Client: The target is the PTS lactose/cellobiose transporter subunit IIA from Erysipelotrichales, possibly just one domain of it: MEQSEAVCFQMIASIGEATACYMEALETAKNGDFVKAGLLIQQGEQNALSCHREHATLLSAMANHEKIEISLLLMHAEDQMMNGEMIKLMVKELIEVYQTIKA

The starting design is an 84-residue minibinder: MTPRERAYRALRRIRAGRRAVRRVARGLTPRRAVALHLVFFMVASRILLAIMAENPDDSDVQAEAARVWLDVSDDYWEASRRDQ

Structure prediction before any mutation:
Amino acid sequence: MEQSEAVCFQMIASIGEATACYMEALETAKNGDFVKAGLLIQQGEQNALSCHREHATLLSAMANHEKIEISLLLMHAEDQMMNGEMIKLMVKELIEVYQTIKA
Amino acid sequence: MTPRERAYRALRRIRAGRRAVRRVARGLTPRRAVALHLVFFMVASRILLAIMAENPDDSDVQAEAARVWLDVSDDYWEASRRDQ
């Protein structure tokens, strides 16, 4: 429980940082700086990858027959990861809209 | 049907869905492929959680569900990298 709980909190922290990067990227694009917006998306993607690696560590342990409890915290952490990925998709689409409008 | 039997049937269905998603995604743009893989990952994850919750002391079901989960997760992240 301790190890899985710590991983879940790390996932939540990583995806929270990714989401913040995505939202800053959108604001940056609204102000016309598409180069910086792209860099912020890449930065967010690095944080999302960290979240993915933590998630995969838990799944790998379970695949090797380690007992990991299915908990509300794990469900919440995974929901946050999925939400962050959805936000990324929408932000990338919205940035393309601003690119078109300001072209 | 036992919880174990239900679990393996569900896992076979998720694997079949995964194969179908991979096939359809090859014909899509990178952005659309990411969206399809993400939706499948979201749906599969909840089904896998349910399978594991119904079989809490079945180590084989737990491990097999986790392996399927890893495969679905990896598909999404591979698609995500191609859209970068």
């Amino acid at each position: 429980m301790e190890q899985s709980e710590a991983v879940c909190f790390q996932m939540i922290a990583s995806i929270g940082e990714a989401t913040a990067c995505y939202m800053e990227a959108l604001e940056t694009a609204k102000n016309g700086d598409f180069v910086k917006a792209g860099l912020l998306i890449q930065q967010g993607e690095q944080n999302a990858l960290s979240c993915h690696r933590e998630h995969a560590t838990l799944l790998s342990a379970m695949a090797n027959h380690e007992k990991i409890e299915i908990s509300l915290l794990l469900m919440h952490a995974e929901d946050q990861m999925m939400n962050g990925e959805m936000i990324k998709l929408m932000v990338k689409e919205l940035i393309e809209v601003y690119q078109t409008i300001k072209a | 049907m036992t919880p174990r039997e239900r679990a393996y049937r569900a896992l076979r269905r998720i694997r079949a869905g995964r194969r179908a998603v991979r096939r359809v995604a090859r014909g899509l743009t990178p952005r659309r492929a990411v969206a399809l893989h993400l939706v499948f990952f979201m749906v599969a994850s909840r089904i896998l959680l349910a399978i594991m919750a119904e079989n809490p002391d079945d180590s084989d079901v737990q491990a097999e569900a986790a392996r399927v989960w890893l495969d679905v997760s990896d598909d999404y992240w591979e698609a995500s990298r191609r859209d970068q």

How does it sit?

Consultant: All structures and binding outcomes here are computed, and none is measured. The binder lays its second and third helices against a largely helical surface. From helix 2, Leu38, Phe41 and Met42 cover a methionine-rich target patch, while Arg31 and Arg46 form salt bridges. From helix 3, Trp69, Tyr76 and Trp77 combine packing with hydrogen bonds.

Client: The first step is p.Phe41Leu/p.Ala66Ser. Phe41 rests on target His55, Met81 and Met82, and Ala66 on target Met62 and Ala63. What happens?

Consultant: Predicted affinity is much lower. Leu41 reaches only target Met82, and binder Ser45 loses its hydrogen bond to target Glu78. Ser66 adds target Leu59 but brings a hydroxyl into nonpolar surroundings. Either substitution could be responsible.

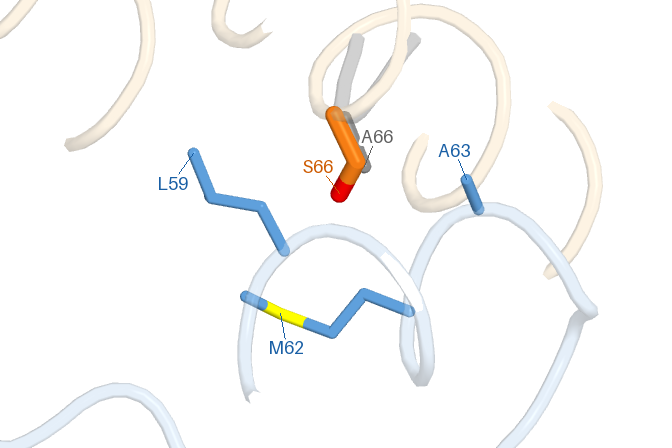
Binder p.Ala66Ser beside target Leu59, Met62 and Ala63, with the old side chain gray, the new one orange and target residues blue. These views use one predicted model apiece and draw its polar contacts as dashes; the text counts only contacts that most of the models share.

Client: What about p.Met42Pro/p.Val72Ile/p.Trp77Phe/p.Gln84Arg? Met42 touches target Met82, Val72 nothing consistently, and Gln84 target Glu45. Trp77 lies against target Ala48, His52 and Glu85, hydrogen-bonding to the histidine.

Consultant: Predicted affinity is about the same, so the starting design remains the current lead. Pro42 grazes target Met82, Ile72 stays uninvolved, and Arg84's backbone hydrogen-bonds to target Lys92. Phe77 meets target Leu49 and His52, suggesting tryptophan's hydrogen bond is dispensable.

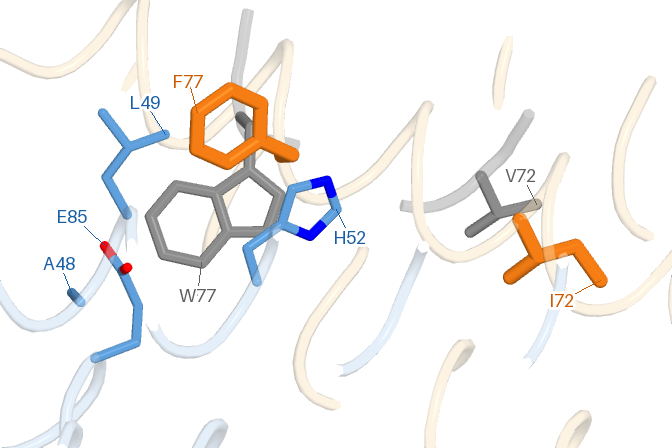
Binder p.Trp77Phe/p.Val72Ile, with target Ala48, Leu49, His52 and Glu85.

Client: And p.Trp69Leu/p.Tyr76Phe? Trp69 contacts target His55, Leu59 and Glu78, Tyr76 contacts target Glu85, and each hydrogen-bonds to its glutamate.

Consultant: The pair has higher predicted affinity and becomes the current lead. Leu69 keeps only target Leu59, while Phe76 sits against target His52 and Glu85. Both hydrogen bonds disappear; perhaps they scarcely repaid the cost of stripping water from the glutamates.

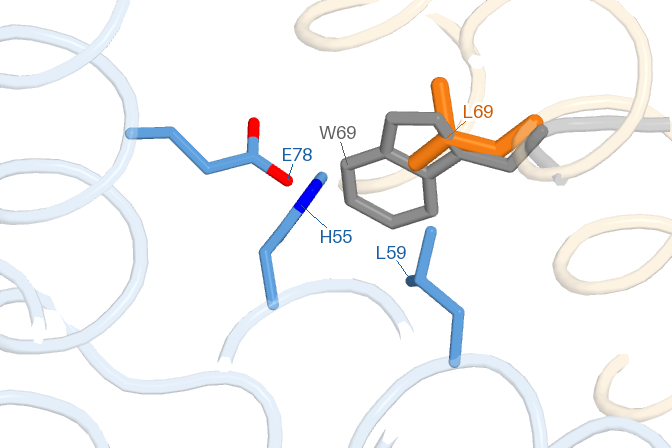
Binder p.Trp69Leu, with target His55, Leu59 and Glu78.

Client: Next is p.Leu38Ile/p.Phe76Asp. Leu38 lies on target Glu85 and Met86, and Phe76 on target His52 and Glu85.

Consultant: Predicted affinity hardly moves, and neither is kept. Ile38 preserves its contacts and adds target Met82. Asp76 also touches that methionine but approaches the like charge of target Glu85, so gains and losses may cancel.

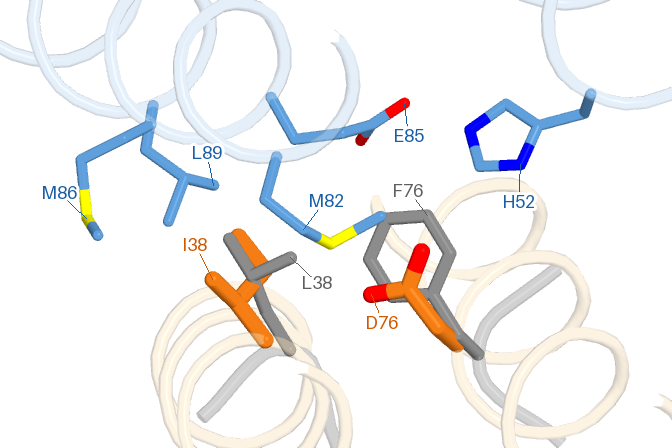
Binder p.Leu38Ile/p.Phe76Asp, with target His52, Met82, Glu85, Met86 and Leu89.

Client: How does p.Ser59His/p.Asp83Tyr fare? Ser59 hydrogen-bonds to target His65 through side chain and backbone. Asp83 holds target Lys92 through a salt bridge and a backbone hydrogen bond.

Consultant: It gives far lower predicted affinity. His59 now leans on target Lys67, and Tyr83 on target Leu89. That packing apparently cannot replace the polar links lost at both ends of helix 3.

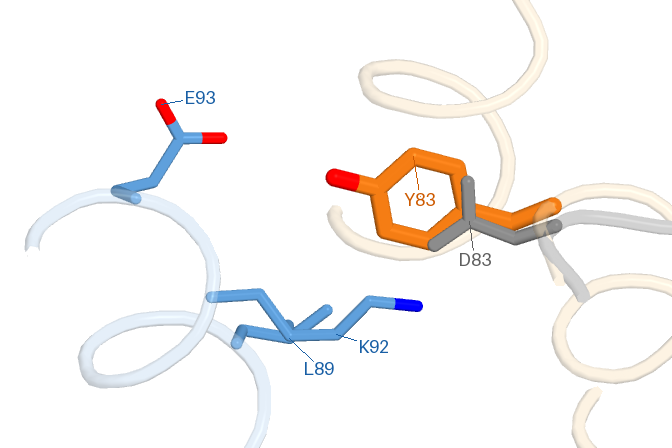
Binder p.Asp83Tyr, with target Leu89, Lys92 and Glu93.

Client: Consider p.Phe76Lys/p.Gln84Arg. Phe76 still covers target His52 and Glu85, while Gln84 only brushes target Glu45.

Consultant: Predicted affinity is essentially unchanged, and the current lead stays. Lys76 skims target His52 and Met81 without pairing with the glutamate, and Arg84 skims target Lys92. Position 76 seems tolerant of either charge.

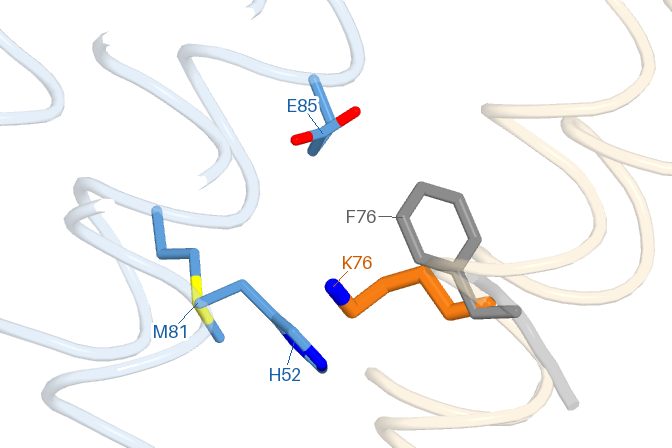
Binder p.Phe76Lys, with target His52, Met81 and Glu85.

Client: What of p.Arg31Lys/p.Ala63His? Arg31 bridges to target Glu93 and Glu96 and lies against target Lys92, a like charge. Binder Ala63 nestles against target Ala63 and His65.

Consultant: Here predicted affinity is much lower. Lys31 retains both bridges, and His63 even hydrogen-bonds to the backbone of target Ala63. However, binder Ser59 loses its bonds to target His65, possibly because the bulkier histidine crowds that corner.

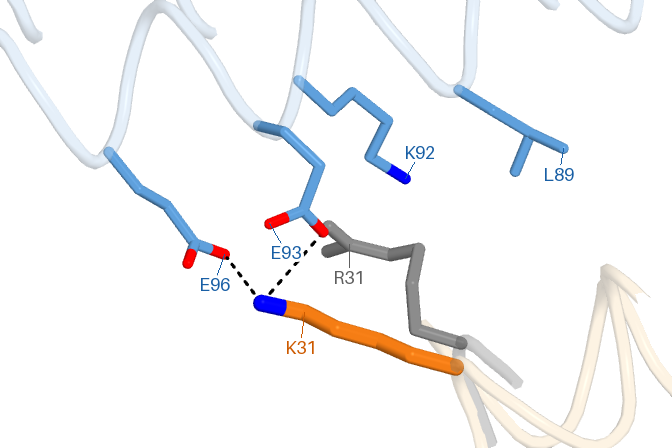
Binder p.Arg31Lys, with target Leu89, Lys92, Glu93 and Glu96.

Client: And p.Val34Ser/p.Ser45Gly? Val34 touches target Leu89, and Ser45 hydrogen-bonds to target Glu78.

Consultant: There is little change in predicted affinity, and the pair is dropped. Both smaller residues nearly lose their partners, so those interactions probably contribute little.

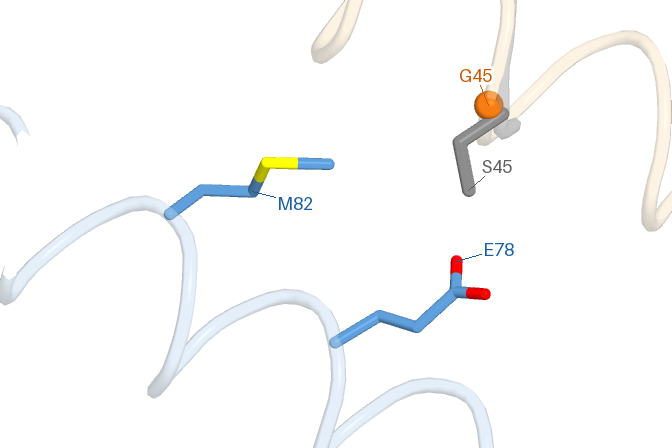
Binder p.Ser45Gly, with target Glu78 and Met82.

Client: Then comes p.Leu70Phe/p.Asp83Asn. Leu70 sits on target Ala56 and Leu59, and Asp83 pairs with target Lys92.

Consultant: Predicted affinity is lower. Phe70 keeps the same partners, whereas neutral Asn83 loses the lysine and just grazes target Leu89. The missing salt bridge is a plausible cause, though the larger ring may also fit less well.

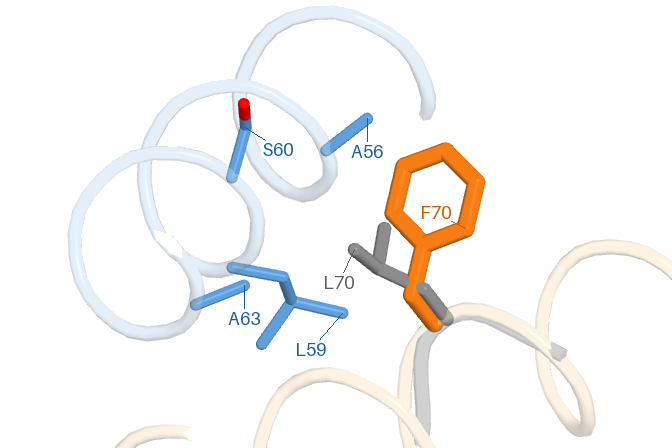
Binder p.Leu70Phe, with target Ala56, Leu59, Ser60 and Ala63.

Client: What does p.Met42Gln/p.Trp77Ile do? Met42 contacts target Met82. Trp77 now spans target Ala48, Leu49 and His52, hydrogen-bonding to the histidine.

Consultant: It yields higher predicted affinity, and both substitutions join the current lead. Gln42 still touches target Met82, and Ile77 only target His52. The contacts do not explain the gain.

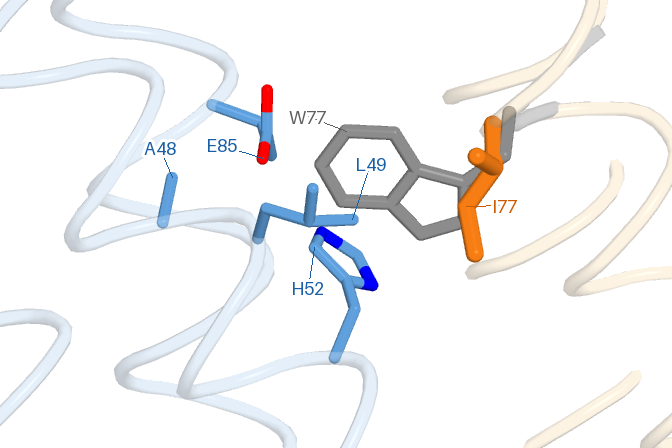
Binder p.Trp77Ile, with target Ala48, Leu49, His52 and Glu85.

Client: Now take p.Leu11Ile/p.Arg13Glu/p.Ala53Leu/p.Ser80Asp. Leu11 and Arg13, in helix 1, have no lasting target contacts. Ala53 touches target Ile70, and Ser80 hydrogen-bonds to target Lys88.

Consultant: Predicted affinity is higher, and all four carry forward. Ile11 and Glu13 remain off the interface. Leu53 offers target Ile70 more nonpolar surface, and Asp80 forms a salt bridge with target Lys88, despite the nearby negative charges of target Glu45 and Glu85. Either could help, but neither is tested alone.

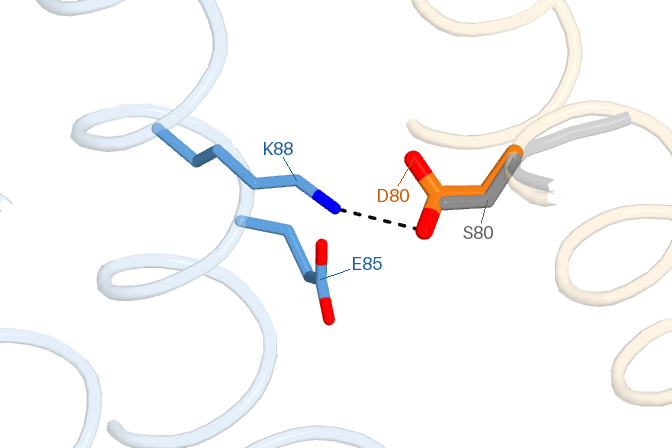
Binder p.Ser80Asp, with target Glu85 and Lys88.

Client: How about p.Phe41His/p.Leu70Ser? Phe41 spans target His55, Met81 and Met82, and Leu70 covers target Ala56 and Leu59.

Consultant: The result is far lower predicted affinity. His41 retains just target Met82, and Ser70 just target Leu59. Smaller, more polar side chains probably leave both patches poorly covered.

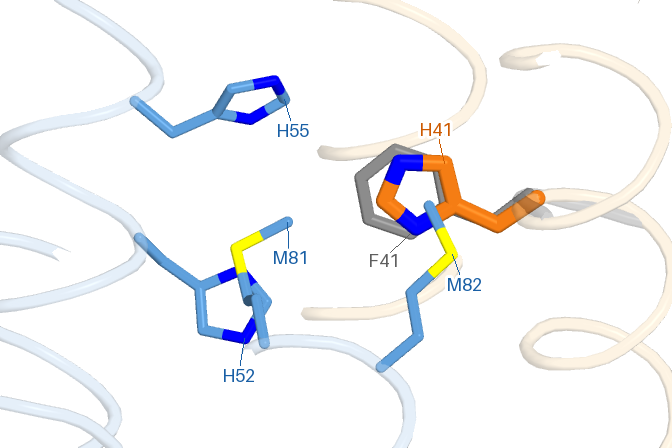
Binder p.Phe41His, with target His52, His55, Met81 and Met82.

Client: And p.Phe41Leu/p.Leu53Met? Phe41 has those same partners, and Leu53 rests on target Ile70.

Consultant: Predicted affinity comes out lower. Met53 keeps target Ile70 and adds target Met75, but Leu41 again misses target His55 and Met81. The repetition suggests that the ring's reach matters.

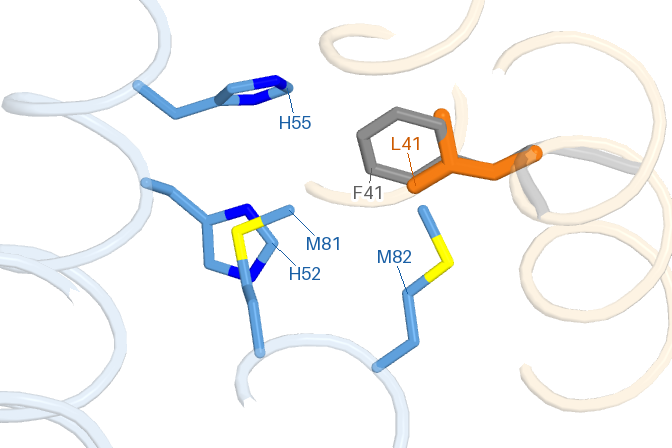
Binder p.Phe41Leu, with target His52, His55, Met81 and Met82.

Client: Another step is p.Ala35Val/p.Asp60Thr/p.Ala63Pro/p.Leu70Pro. Ala35 brushes target Leu89, and Asp60 target His65. Binder Ala63 meets target Ala63 and His65, and Leu70 target Ala56 and Leu59.

Consultant: Predicted affinity is far lower. Val35 stays marginal and Thr60 loses contact. Pro63 keeps only target His65, and Pro70 only target Leu59. Proline lacks the backbone amide hydrogen that helices rely on, so two may well distort helix 3.

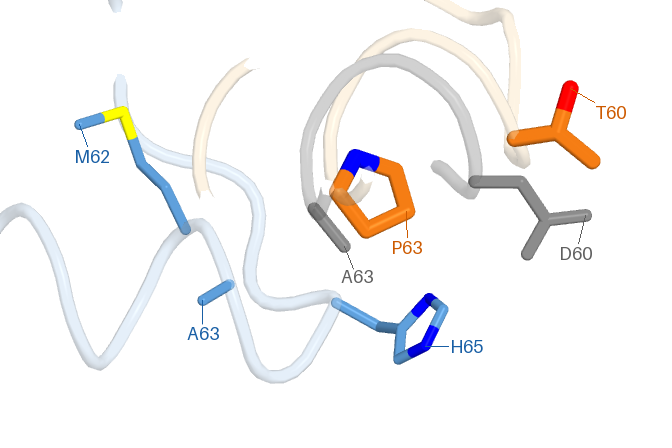
Binder p.Ala63Pro/p.Asp60Thr, with target Met62, Ala63 and His65.

Client: What happens with p.Leu38Ser/p.Gln42Lys? Leu38 lies across target Met82, Glu85 and Met86, and Gln42 touches target Met82.

Consultant: This pair has much lower predicted affinity. Lys42 preserves its contact, but Ser38 scarcely reaches target Met86. Lost hydrophobic packing is the likelier cause, although the added charge could contribute.

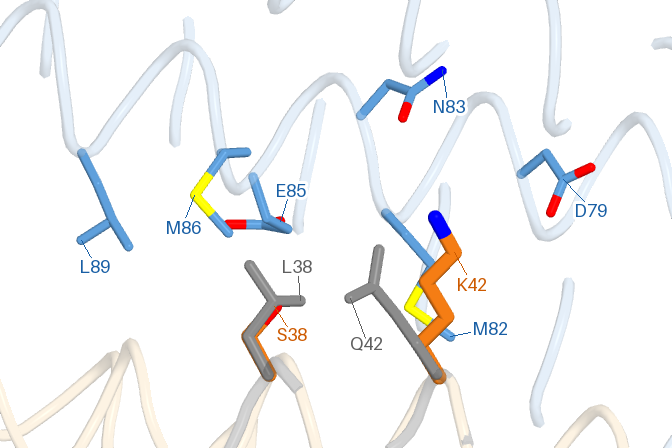
Binder p.Leu38Ser/p.Gln42Lys, with target Asp79, Met82, Asn83, Glu85, Met86 and Leu89.

Client: And p.Phe41Tyr/p.Leu49Phe/p.Leu53Ile/p.Gln84Tyr? Phe41 covers target His55, Met81 and Met82. Binder Leu49 and Leu53 share target Ile70, and Gln84 touches target Glu45.

Consultant: Predicted affinity is lower. Tyr41 keeps its partners and hydrogen-bonds to target His55, while Phe49 adds target Leu74, Met75 and Glu78. Ile53 stays on target Ile70, and Tyr84 shifts to graze target Lys92. The contacts give no clear explanation, though the extra bulk may fit awkwardly.

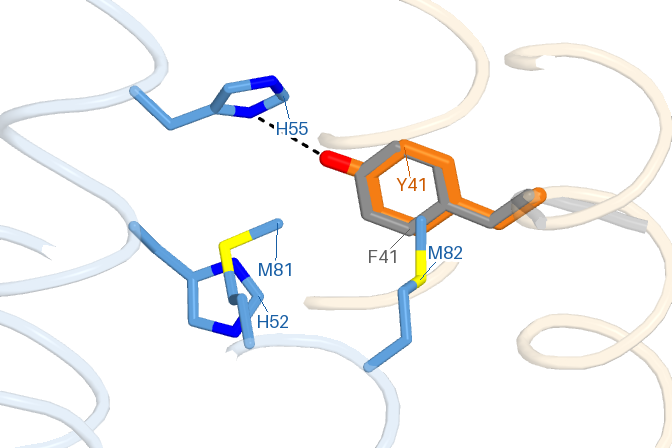
Binder p.Phe41Tyr, with target His52, His55, Met81 and Met82.

Client: Which design is best overall?

Consultant: The one carrying p.Leu11Ile/p.Arg13Glu/p.Met42Gln/p.Ala53Leu/p.Trp69Leu/p.Tyr76Phe/p.Trp77Ile/p.Ser80Asp. Its predicted affinity is much higher than the starting design's, and its interface is modelled with confidence.

Its sequence is: MTPRERAYRAIREIRAGRRAVRRVARGLTPRRAVALHLVFFQVASRILLAIMLENPDDSDVQAEAARVLLDVSDDFIEADRRDQ

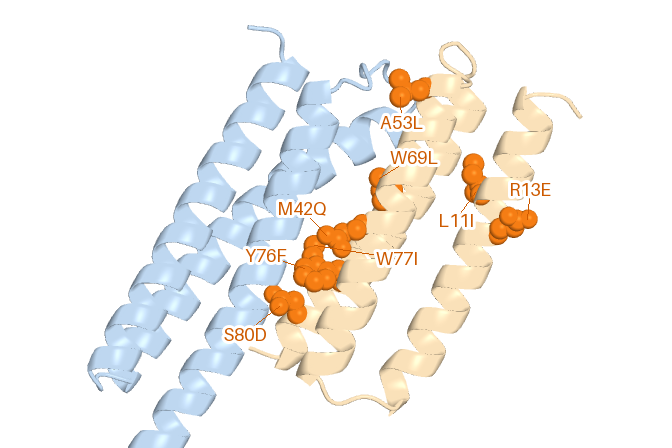
The whole final complex, with the target pale blue, the binder pale orange and side chains that differ from the start as orange spheres.

Client: So what does this target want from a binder?

Consultant: Substitutions always come in groups here, so single-position preferences are inferences. The predictions favor a hydrophobic center: phenylalanine at binder position 41 against target His55, Met81 and Met82, leucine or isoleucine at 38 against the methionine patch, and leucine at 70 on target Ala56 and Leu59. Leucines at 49 and 53 cover target Ile70, and aliphatic residues can replace the tryptophans at 69 and 77.

Around that center, they favor binder Asp80 and Asp83 facing target Lys88 and Lys92, Arg31 facing target Glu93 and Glu96, and Ser59 with a small Ala63 beside target His65. Binder positions 34, 45 and 76 appear forgiving.

They argue against small or polar replacements at binder positions 38, 41 and 70, bulk at 63, prolines within helix 3, and removing the charge at 83. Extra contacts or hydrogen bonds alone are no guarantee of higher predicted affinity.